Biochemist: The target is a DUF2795 domain-containing protein from Oceanidesulfovibrio: MSHYKPEEMAALSRYLKDANFPATRKSIMELAVENGAPERSLEALAKIPDRDYIHLDDVVEQVGSLHK

The starting nanobody, numbered sequentially along its chain, is: QVQLQESGGGLVQAGGSLRLSCAASGSDFRILMVDWDRQAPGKQRELVATILSTGDTTYADSVKGRFTISRDNAKNTVYLQMNSLKPEDTAVYYCNALLRAPGEPWRFYWGQGTQVTVSS

Predicted starting complex, target first:
Amino acid sequence: MSHYKPEEMAALSRYLKDANFPATRKSIMELAVENGAPERSLEALAKIPDRDYIHLDDVVEQVGSLHK
Amino acid sequence: QVQLQESGGGLVQAGGSLRLSCAASGSDFRILMVDWDRQAPGKQRELVATILSTGDTTYADSVKGRFTISRDNAKNTVYLQMNSLKPEDTAVYYCNALLRAPGEPWRFYWGQGTQVTVSS
Repeated sequence: MSHYKPEEMAALSRYLKDANFPATRKSIMELAVENGAPERSLEALAKIPDRDYIHLDDVVEQVGSLHK
Repeated sequence: QVQLQESGGGLVQAGGSLRLSCAASGSDFRILMVDWDRQAPGKQRELVATILSTGDTTYADSVKGRFTISRDNAKNTVYLQMNSLKPEDTAVYYCNALLRAPGEPWRFYWGQGTQVTVSS
């Protein structure tokens, strides 16, 4: 049932624009928290697999695929 | 301020079990996520298990089928049941939580760690 609107996906990129890659799920979430991400965005990030993420698009694609 | 307190660590024989607890002090906070991490000497910290506010859980491949994370909301406590322990599970185990009090921003909180030693 998780379905994120395009605006929410675009907002996610803004919360993470200063991320240093490669990054873990936890470090990505810490940055999002520091940048004031809303609860819905934090819930999405918490659901992505715990692996190394190579760049911002890697994270955004993974969040977008939570509906598959 | 919210404080996390781990307990339940100790020395156990291979094949044995331990149950770790992570108790959060305070009231009226909302918890989004609780993780158990572990760190062995000379190794990087690794994520062991996660429980979300929805009840969803995830596990590292190395512990699937042996470890179970659970939550008792009435006690504000998260547990890590560790069965079929192996010497490779020897580490300091840390709980950490993403939570907030009313009117405050989300923040991560960390416990101090509890030592688990599994002898062969």

Structural biologist: Every structure and binding effect here is a computed prediction rather than a measurement.

Biochemist: The first candidate changes the binder's leucine 98 to glycine and arginine 107 to lysine, both in CDR3. Leu98 rests against the target's Val33 and Leu42, while Arg107 grazes Val33. What happens?

Structural biologist: Predicted affinity decreases sharply, and no reliable pose emerges. Glycine probably leaves a hydrophobic gap, though the two edits aren't separated.

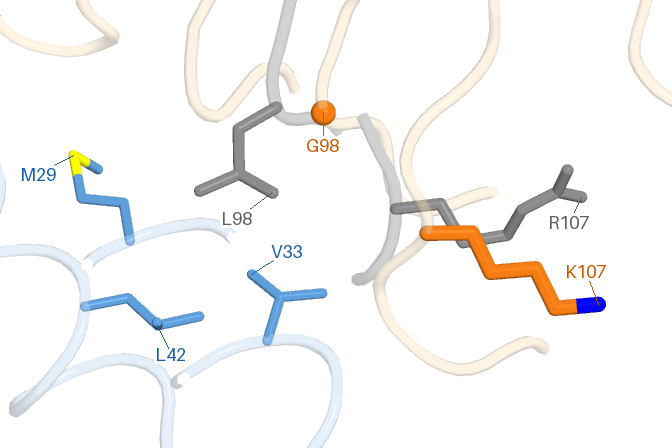
Leucine 98 to glycine and arginine 107 to lysine, with old side chains gray, new ones orange, and target Met29, Val33 and Leu42 blue. These views use one predicted model apiece and draw its polar contacts as dashes; the description keeps to bonds found in a majority of the models.

Biochemist: What about leucine 32 to arginine and methionine 33 to aspartate in CDR1, with phenylalanine 108 to tyrosine in CDR3? Leu32 touches target Leu42 and Glu43, Met33 meets target Met29 and Ala46, and Phe108 covers target Lys26, Met29, Glu30 and Val33.

Structural biologist: The calculation strongly disfavors it and finds no convincing complex. Charging two nonpolar contacts at once may be too costly.

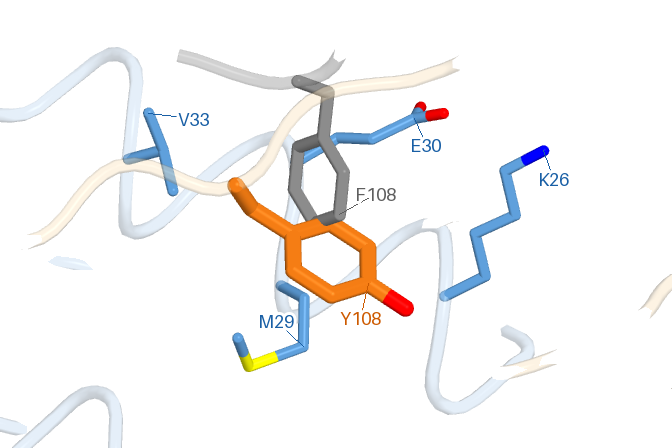
Phenylalanine 108 to tyrosine, beside target Lys26, Met29, Glu30 and Val33.

Biochemist: In CDR3, Asn96 hydrogen-bonds to target Lys26. How does asparagine 96 to arginine fare?

Structural biologist: It is expected to reduce affinity. Arginine pairs with target Glu30 but brings positive charge close to Lys26, and binder Asp35 loses its salt bridges to target Arg25 and Lys26. Those costs seem to outweigh the gain.

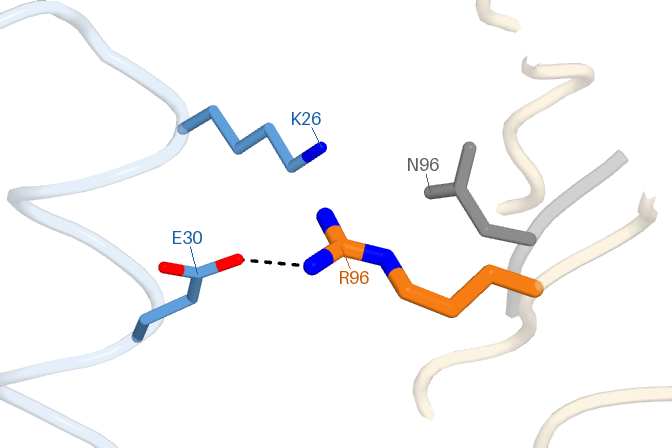
Asparagine 96 to arginine, with target Lys26 and Glu30.

Biochemist: And leucine 32 to isoleucine, where the binder leans on Leu42 and Glu43 of a target helix?

Structural biologist: Predicted affinity increases, making this the baseline. Isoleucine touches the same residues, and binder Asp35 loses its bridge to target Arg25, so the contacts don't explain the gain.

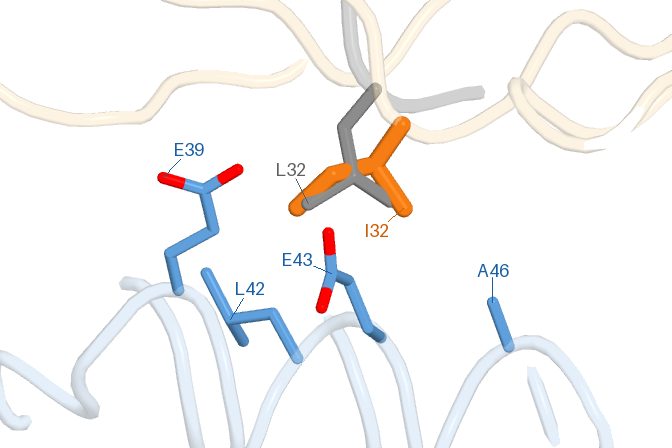
Leucine 32 to isoleucine, near target Glu39, Leu42, Glu43 and Ala46.

Biochemist: Suppose we change phenylalanine 108 to arginine, replacing the ring that lies across target Lys26, Met29, Glu30 and Val33.

Structural biologist: That is expected to reduce affinity greatly, and no dependable pose remains. This baseline may rely on nonpolar packing there.

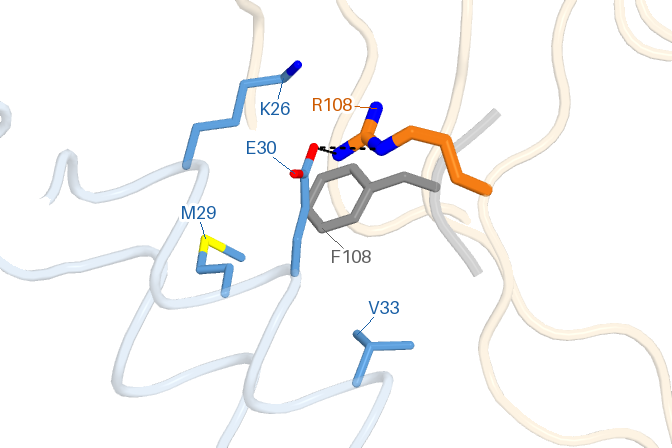
Phenylalanine 108 to arginine, with target Lys26, Met29, Glu30 and Val33.

Biochemist: Next come asparagine 96 to arginine, tryptophan 106 to asparagine and phenylalanine 108 to methionine, all in CDR3. Trp106 sits against target Glu39 and Leu42, while the other two contact the target helix carrying Lys26.

Structural biologist: The calculation disfavors this candidate. Arg96 approaches the like charge of target Arg25, Asn106 keeps only target Leu42, and Met108 just brushes target Met29 and Val33. Repulsion and lost aromatic surface could both contribute.

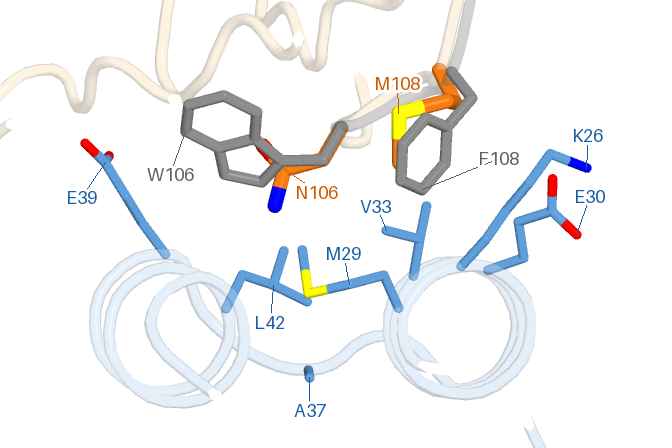
Tryptophan 106 to asparagine and phenylalanine 108 to methionine, with target residues including Met29, Val33, Glu39 and Leu42.

Biochemist: What of leucine 52 to lysine, leucine 98 to valine and arginine 100 to aspartate? Leu52, in CDR2, touches target Ala46 and Lys47. Leu98 covers target Val33 and Leu42, and Arg100 skims target Glu39.

Structural biologist: Predicted affinity decreases steeply, with no trustworthy pose. Valine may be too short and aspartate may repel Glu39, but no single edit can be blamed.

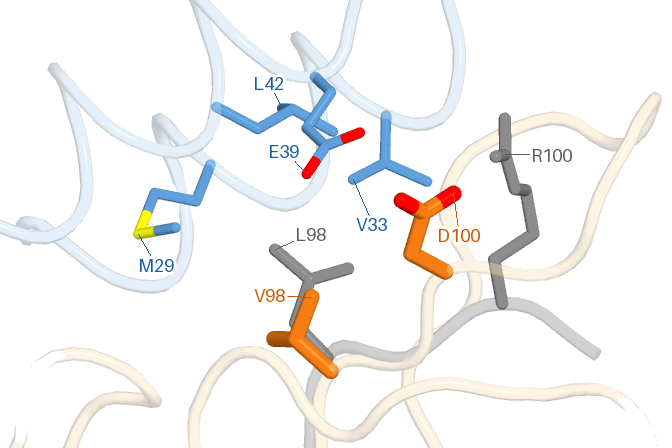
Leucine 98 to valine and arginine 100 to aspartate, laid onto the earlier pose beside target Met29, Val33, Glu39 and Leu42.

Biochemist: In CDR1, Arg30 forms a salt bridge with target Glu39. What does arginine 30 to lysine do?

Structural biologist: Predicted affinity is essentially unchanged, so the baseline stays. Lysine makes the same bridge, suggesting either positive side chain serves.

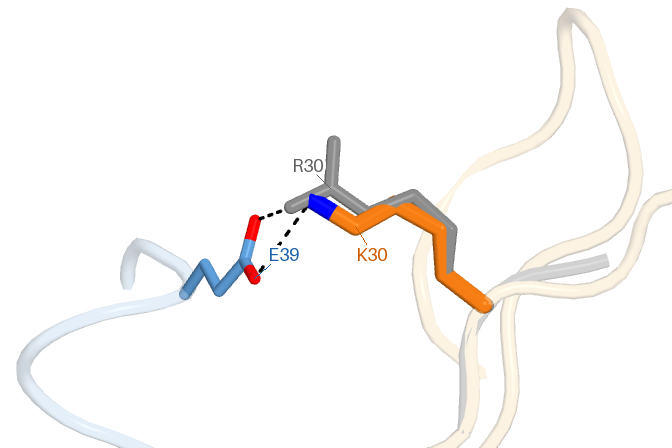
Arginine 30 to lysine, with target Glu39.

Biochemist: Now take threonine 50 to asparagine in CDR2, asparagine 96 to aspartate and arginine 100 to glycine. Thr50 and Asn96 hydrogen-bond to target Arg25 and Lys26 respectively, and Arg100 grazes target Glu39.

Structural biologist: This is strongly disfavored by the calculation. Asp96 gains a salt bridge to Lys26, but Asn50 hardly reaches Arg25 and Gly100 makes no lasting contact. The new charge pair apparently can't offset the other changes.

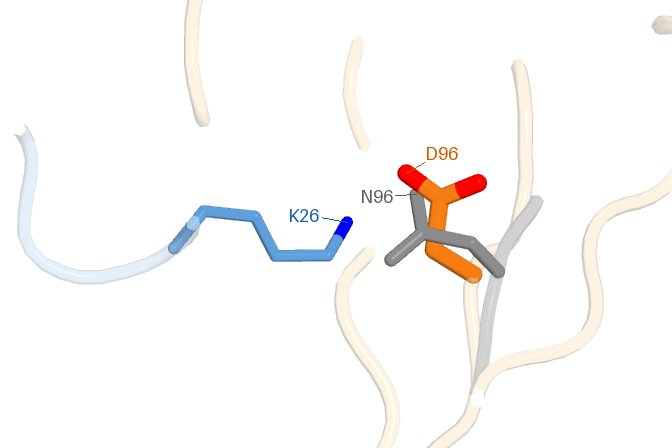
Asparagine 96 to aspartate, with target Lys26.

Biochemist: How about leucine 52 to tyrosine with phenylalanine 108 to isoleucine? The leucine meets target Ala46 and Lys47, and the ring spans target Lys26, Met29, Glu30 and Val33.

Structural biologist: Predicted affinity holds about level, and neither edit is kept. Tyr52 adds a hydrogen bond to Ala46's backbone, and Ile108 retains the ring's partners except Lys26. Elsewhere, binder Asp56 gains a bridge to target Lys47 while binder Asp37 loses its bridge to Lys26. Such trades may cancel.

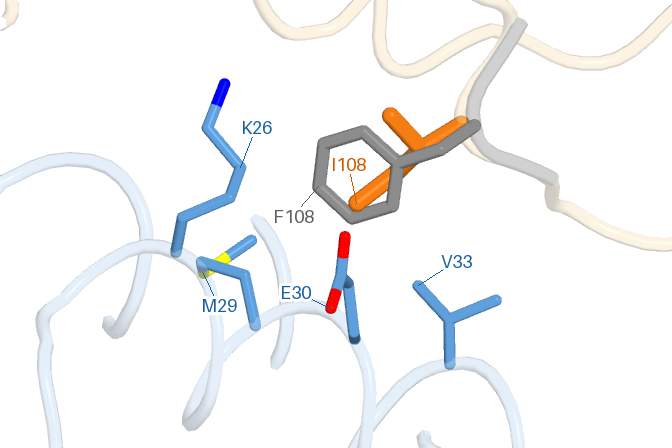
Phenylalanine 108 to isoleucine, with target Lys26, Met29, Glu30 and Val33.

Biochemist: Another candidate combines arginine 30 to lysine, methionine 33 to glutamate and valine 34 to threonine in CDR1. Arg30 pairs with target Glu39, Met33 touches target Met29 and Ala46, and Val34 has no stable target contact.

Structural biologist: It is expected to enhance affinity and becomes the baseline. Lys30 keeps the bridge, Glu33 forms one with target Arg25, and Thr34 stays off the target. Binder Thr58 also hydrogen-bonds to target Asp50, which binder Leu47 leaves. Since the lysine alone is neutral, glutamate's charge pairing is the likeliest cause, though threonine could contribute.

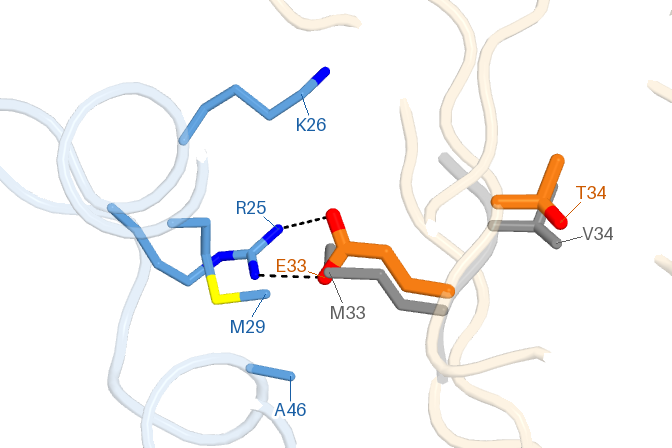
Methionine 33 to glutamate and valine 34 to threonine, with target Arg25, Lys26, Met29 and Ala46.

Biochemist: Then isoleucine 32 to lysine, threonine 50 to tyrosine and leucine 52 to phenylalanine? Ile32 touches target Leu42 and Glu43, Thr50 bonds to target Arg25, and Leu52 meets target Ala46.

Structural biologist: Predicted affinity decreases greatly. Lys32 moves to target Val33 and takes over the Glu39 bridge from binder Lys30. Tyr50 lands on Ala46, and Phe52 on target Glu39, Leu42 and Glu43. The added bulk and charge seem to shift the binder into a poorer fit.

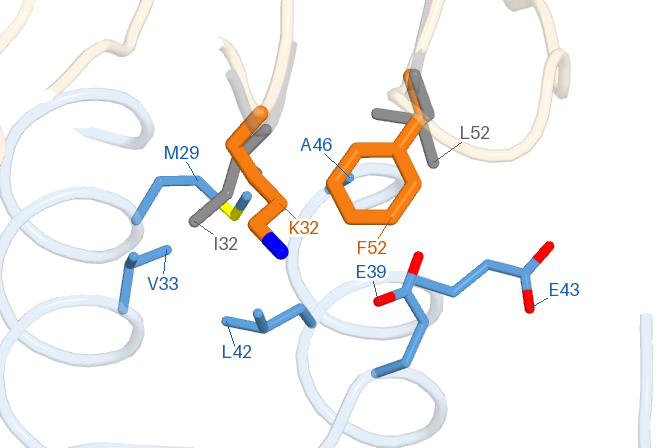
Isoleucine 32 to lysine and leucine 52 to phenylalanine, with the old binder laid onto the new pose near target Val33, Glu39, Leu42 and Glu43.

Biochemist: Consider asparagine 96 to glutamate, leucine 98 to glutamate and arginine 100 to lysine. On the target, the first bonds to Lys26, the second covers Val33 and Leu42, and the third brushes Glu39.

Structural biologist: The calculation heavily disfavors it and can't place the binder reliably. A carboxylate on that hydrophobic patch is a plausible culprit, since burying charge is costly.

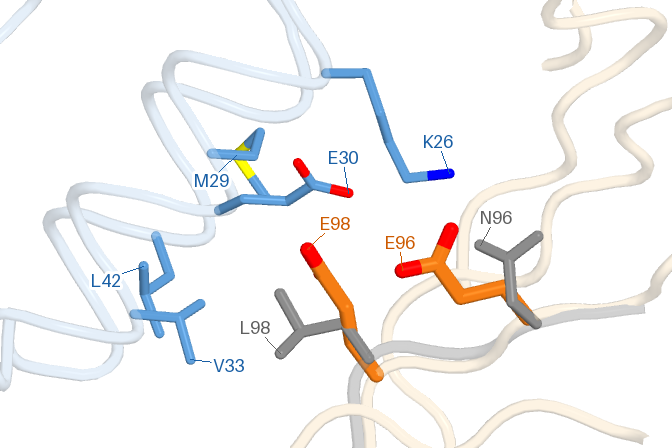
Leucine 98 to glutamate and asparagine 96 to glutamate, laid onto the earlier pose near target Lys26, Glu30, Val33 and Leu42.

Biochemist: What about leucine 98 to methionine alone, at that contact with target Val33 and Leu42?

Structural biologist: It is expected to reduce affinity. Methionine keeps Val33 but trades Leu42 for target Met29, and binder Thr50 and Thr58 lose their hydrogen bonds to the target. Leucine's branched shape seems to matter as well as its hydrophobicity.

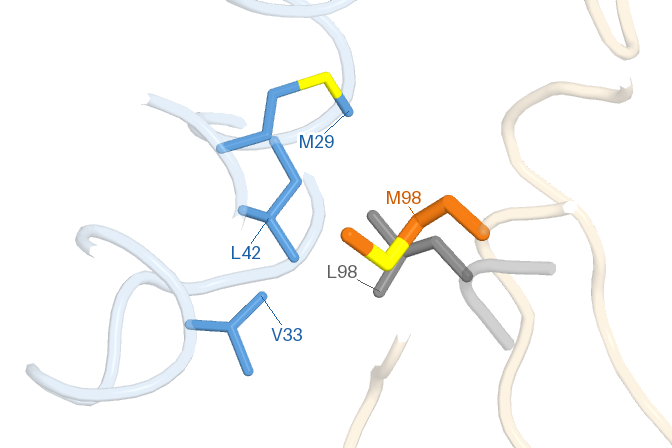
Leucine 98 to methionine, with target Met29, Val33 and Leu42.

Biochemist: And lysine 30 to serine, leucine 98 to asparagine and arginine 100 to valine? Lys30 pairs with target Glu39, which Arg100 grazes, and Leu98 lies on target Val33 and Leu42.

Structural biologist: Predicted affinity decreases sharply, with no credible pose. The edits remove positive charge near Glu39 and make a hydrophobic contact polar, and either could hurt.

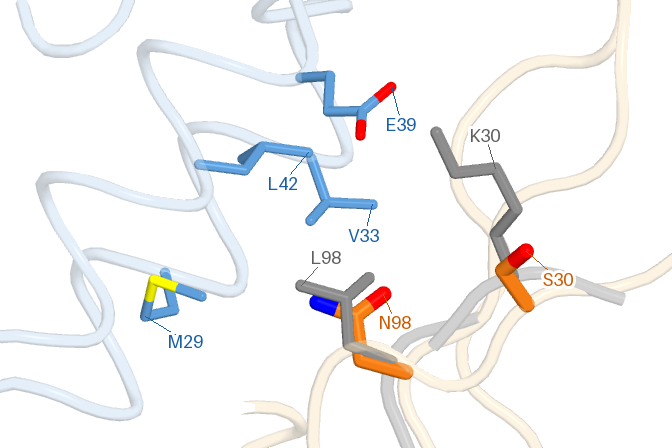
Leucine 98 to asparagine and lysine 30 to serine, laid onto the earlier pose with target Met29, Val33, Glu39 and Leu42.

Biochemist: How does phenylalanine 108 to arginine fare on the present baseline? The ring still covers target Lys26, Met29, Glu30 and Val33.

Structural biologist: Predicted affinity is about the same, so the baseline stands. Arg108 forms a salt bridge with Glu30, but gives up Met29 and Val33 and lies against the positive Lys26. Binder Glu33 now touches Met29, and binder Asp35 regains its bridge to target Arg25. The CDR1 edits adopted since the earlier attempt may anchor the binder enough to spare the ring.

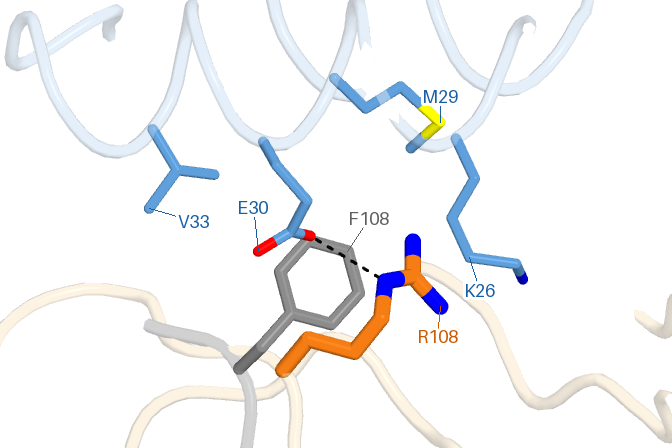
Phenylalanine 108 to arginine, beside target Lys26, Met29, Glu30 and Val33.

Biochemist: What if serine 53 to glycine accompanies phenylalanine 108 to arginine? Ser53, in CDR2, has no persistent target contact, and Phe108 lies on that same target helix.

Structural biologist: The pair is favored by the calculation and carried forward. Arg108 again bridges to target Glu30, and Gly53 makes no steady contact. Because arginine alone is neutral, the glycine appears to make the difference, yet the contacts don't show why. Perhaps it eases the loop's backbone.

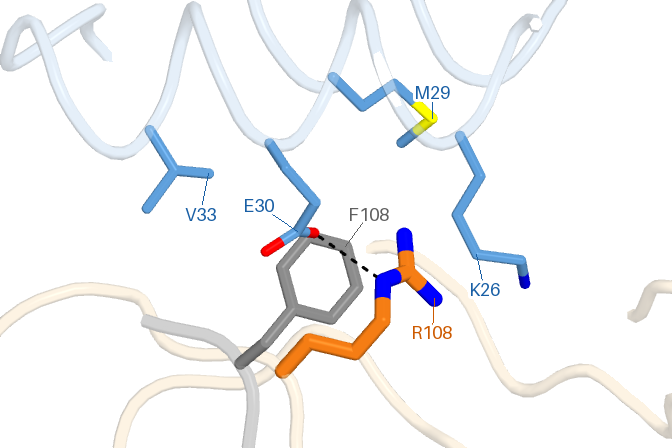
Phenylalanine 108 to arginine, near target Lys26, Met29, Glu30 and Val33.

Biochemist: Which design comes out best overall?

Structural biologist: That one, with a confidently modelled interface and far higher predicted affinity than the start. It carries Lys30, Ile32, Glu33, Thr34, Gly53 and Arg108: QVQLQESGGGLVQAGGSLRLSCAASGSDFKIIETDWDRQAPGKQRELVATILGTGDTTYADSVKGRFTISRDNAKNTVYLQMNSLKPEDTAVYYCNALLRAPGEPWRRYWGQGTQVTVSS

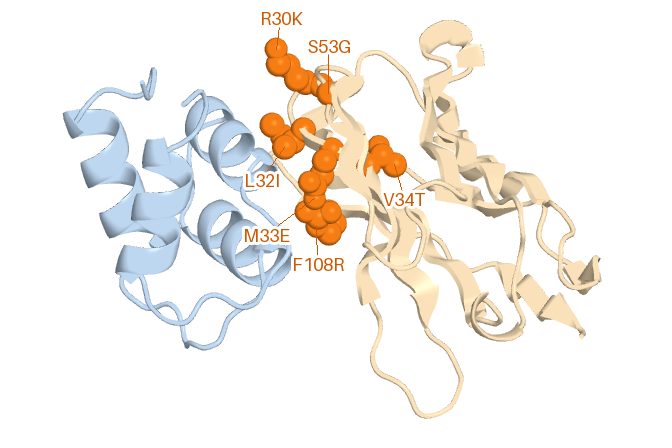
The whole final complex, with the target pale blue, the binder pale orange, and side chains that differ from the start as orange spheres.

Biochemist: So what does this target want from a binder?

Structural biologist: The predictions favor matched charges around a hydrophobic patch. The target's Arg25 and Lys26 suit acidic partners, here binder Glu33, Asp35 and Asp37, supported by hydrogen bonds from the small polar Thr50 and Asn96. Target Glu39 suits lysine or arginine at binder position 30, joined in the final design by Arg100. The nonpolar surface around target Val33 and Leu42 is covered by binder Ile32, Leu98 and Trp106.

Binder position 108 depends on context: it can pack with phenylalanine or, with the CDR1 edits in place, pair with target Glu30 through arginine, preferably alongside Gly53. The predictions argue against arginine at binder position 96, near the target's positive charges, and against replacing Leu98, since every candidate doing so is disfavored. Positive charge at binder position 32 also looks risky, though it appears only alongside other edits.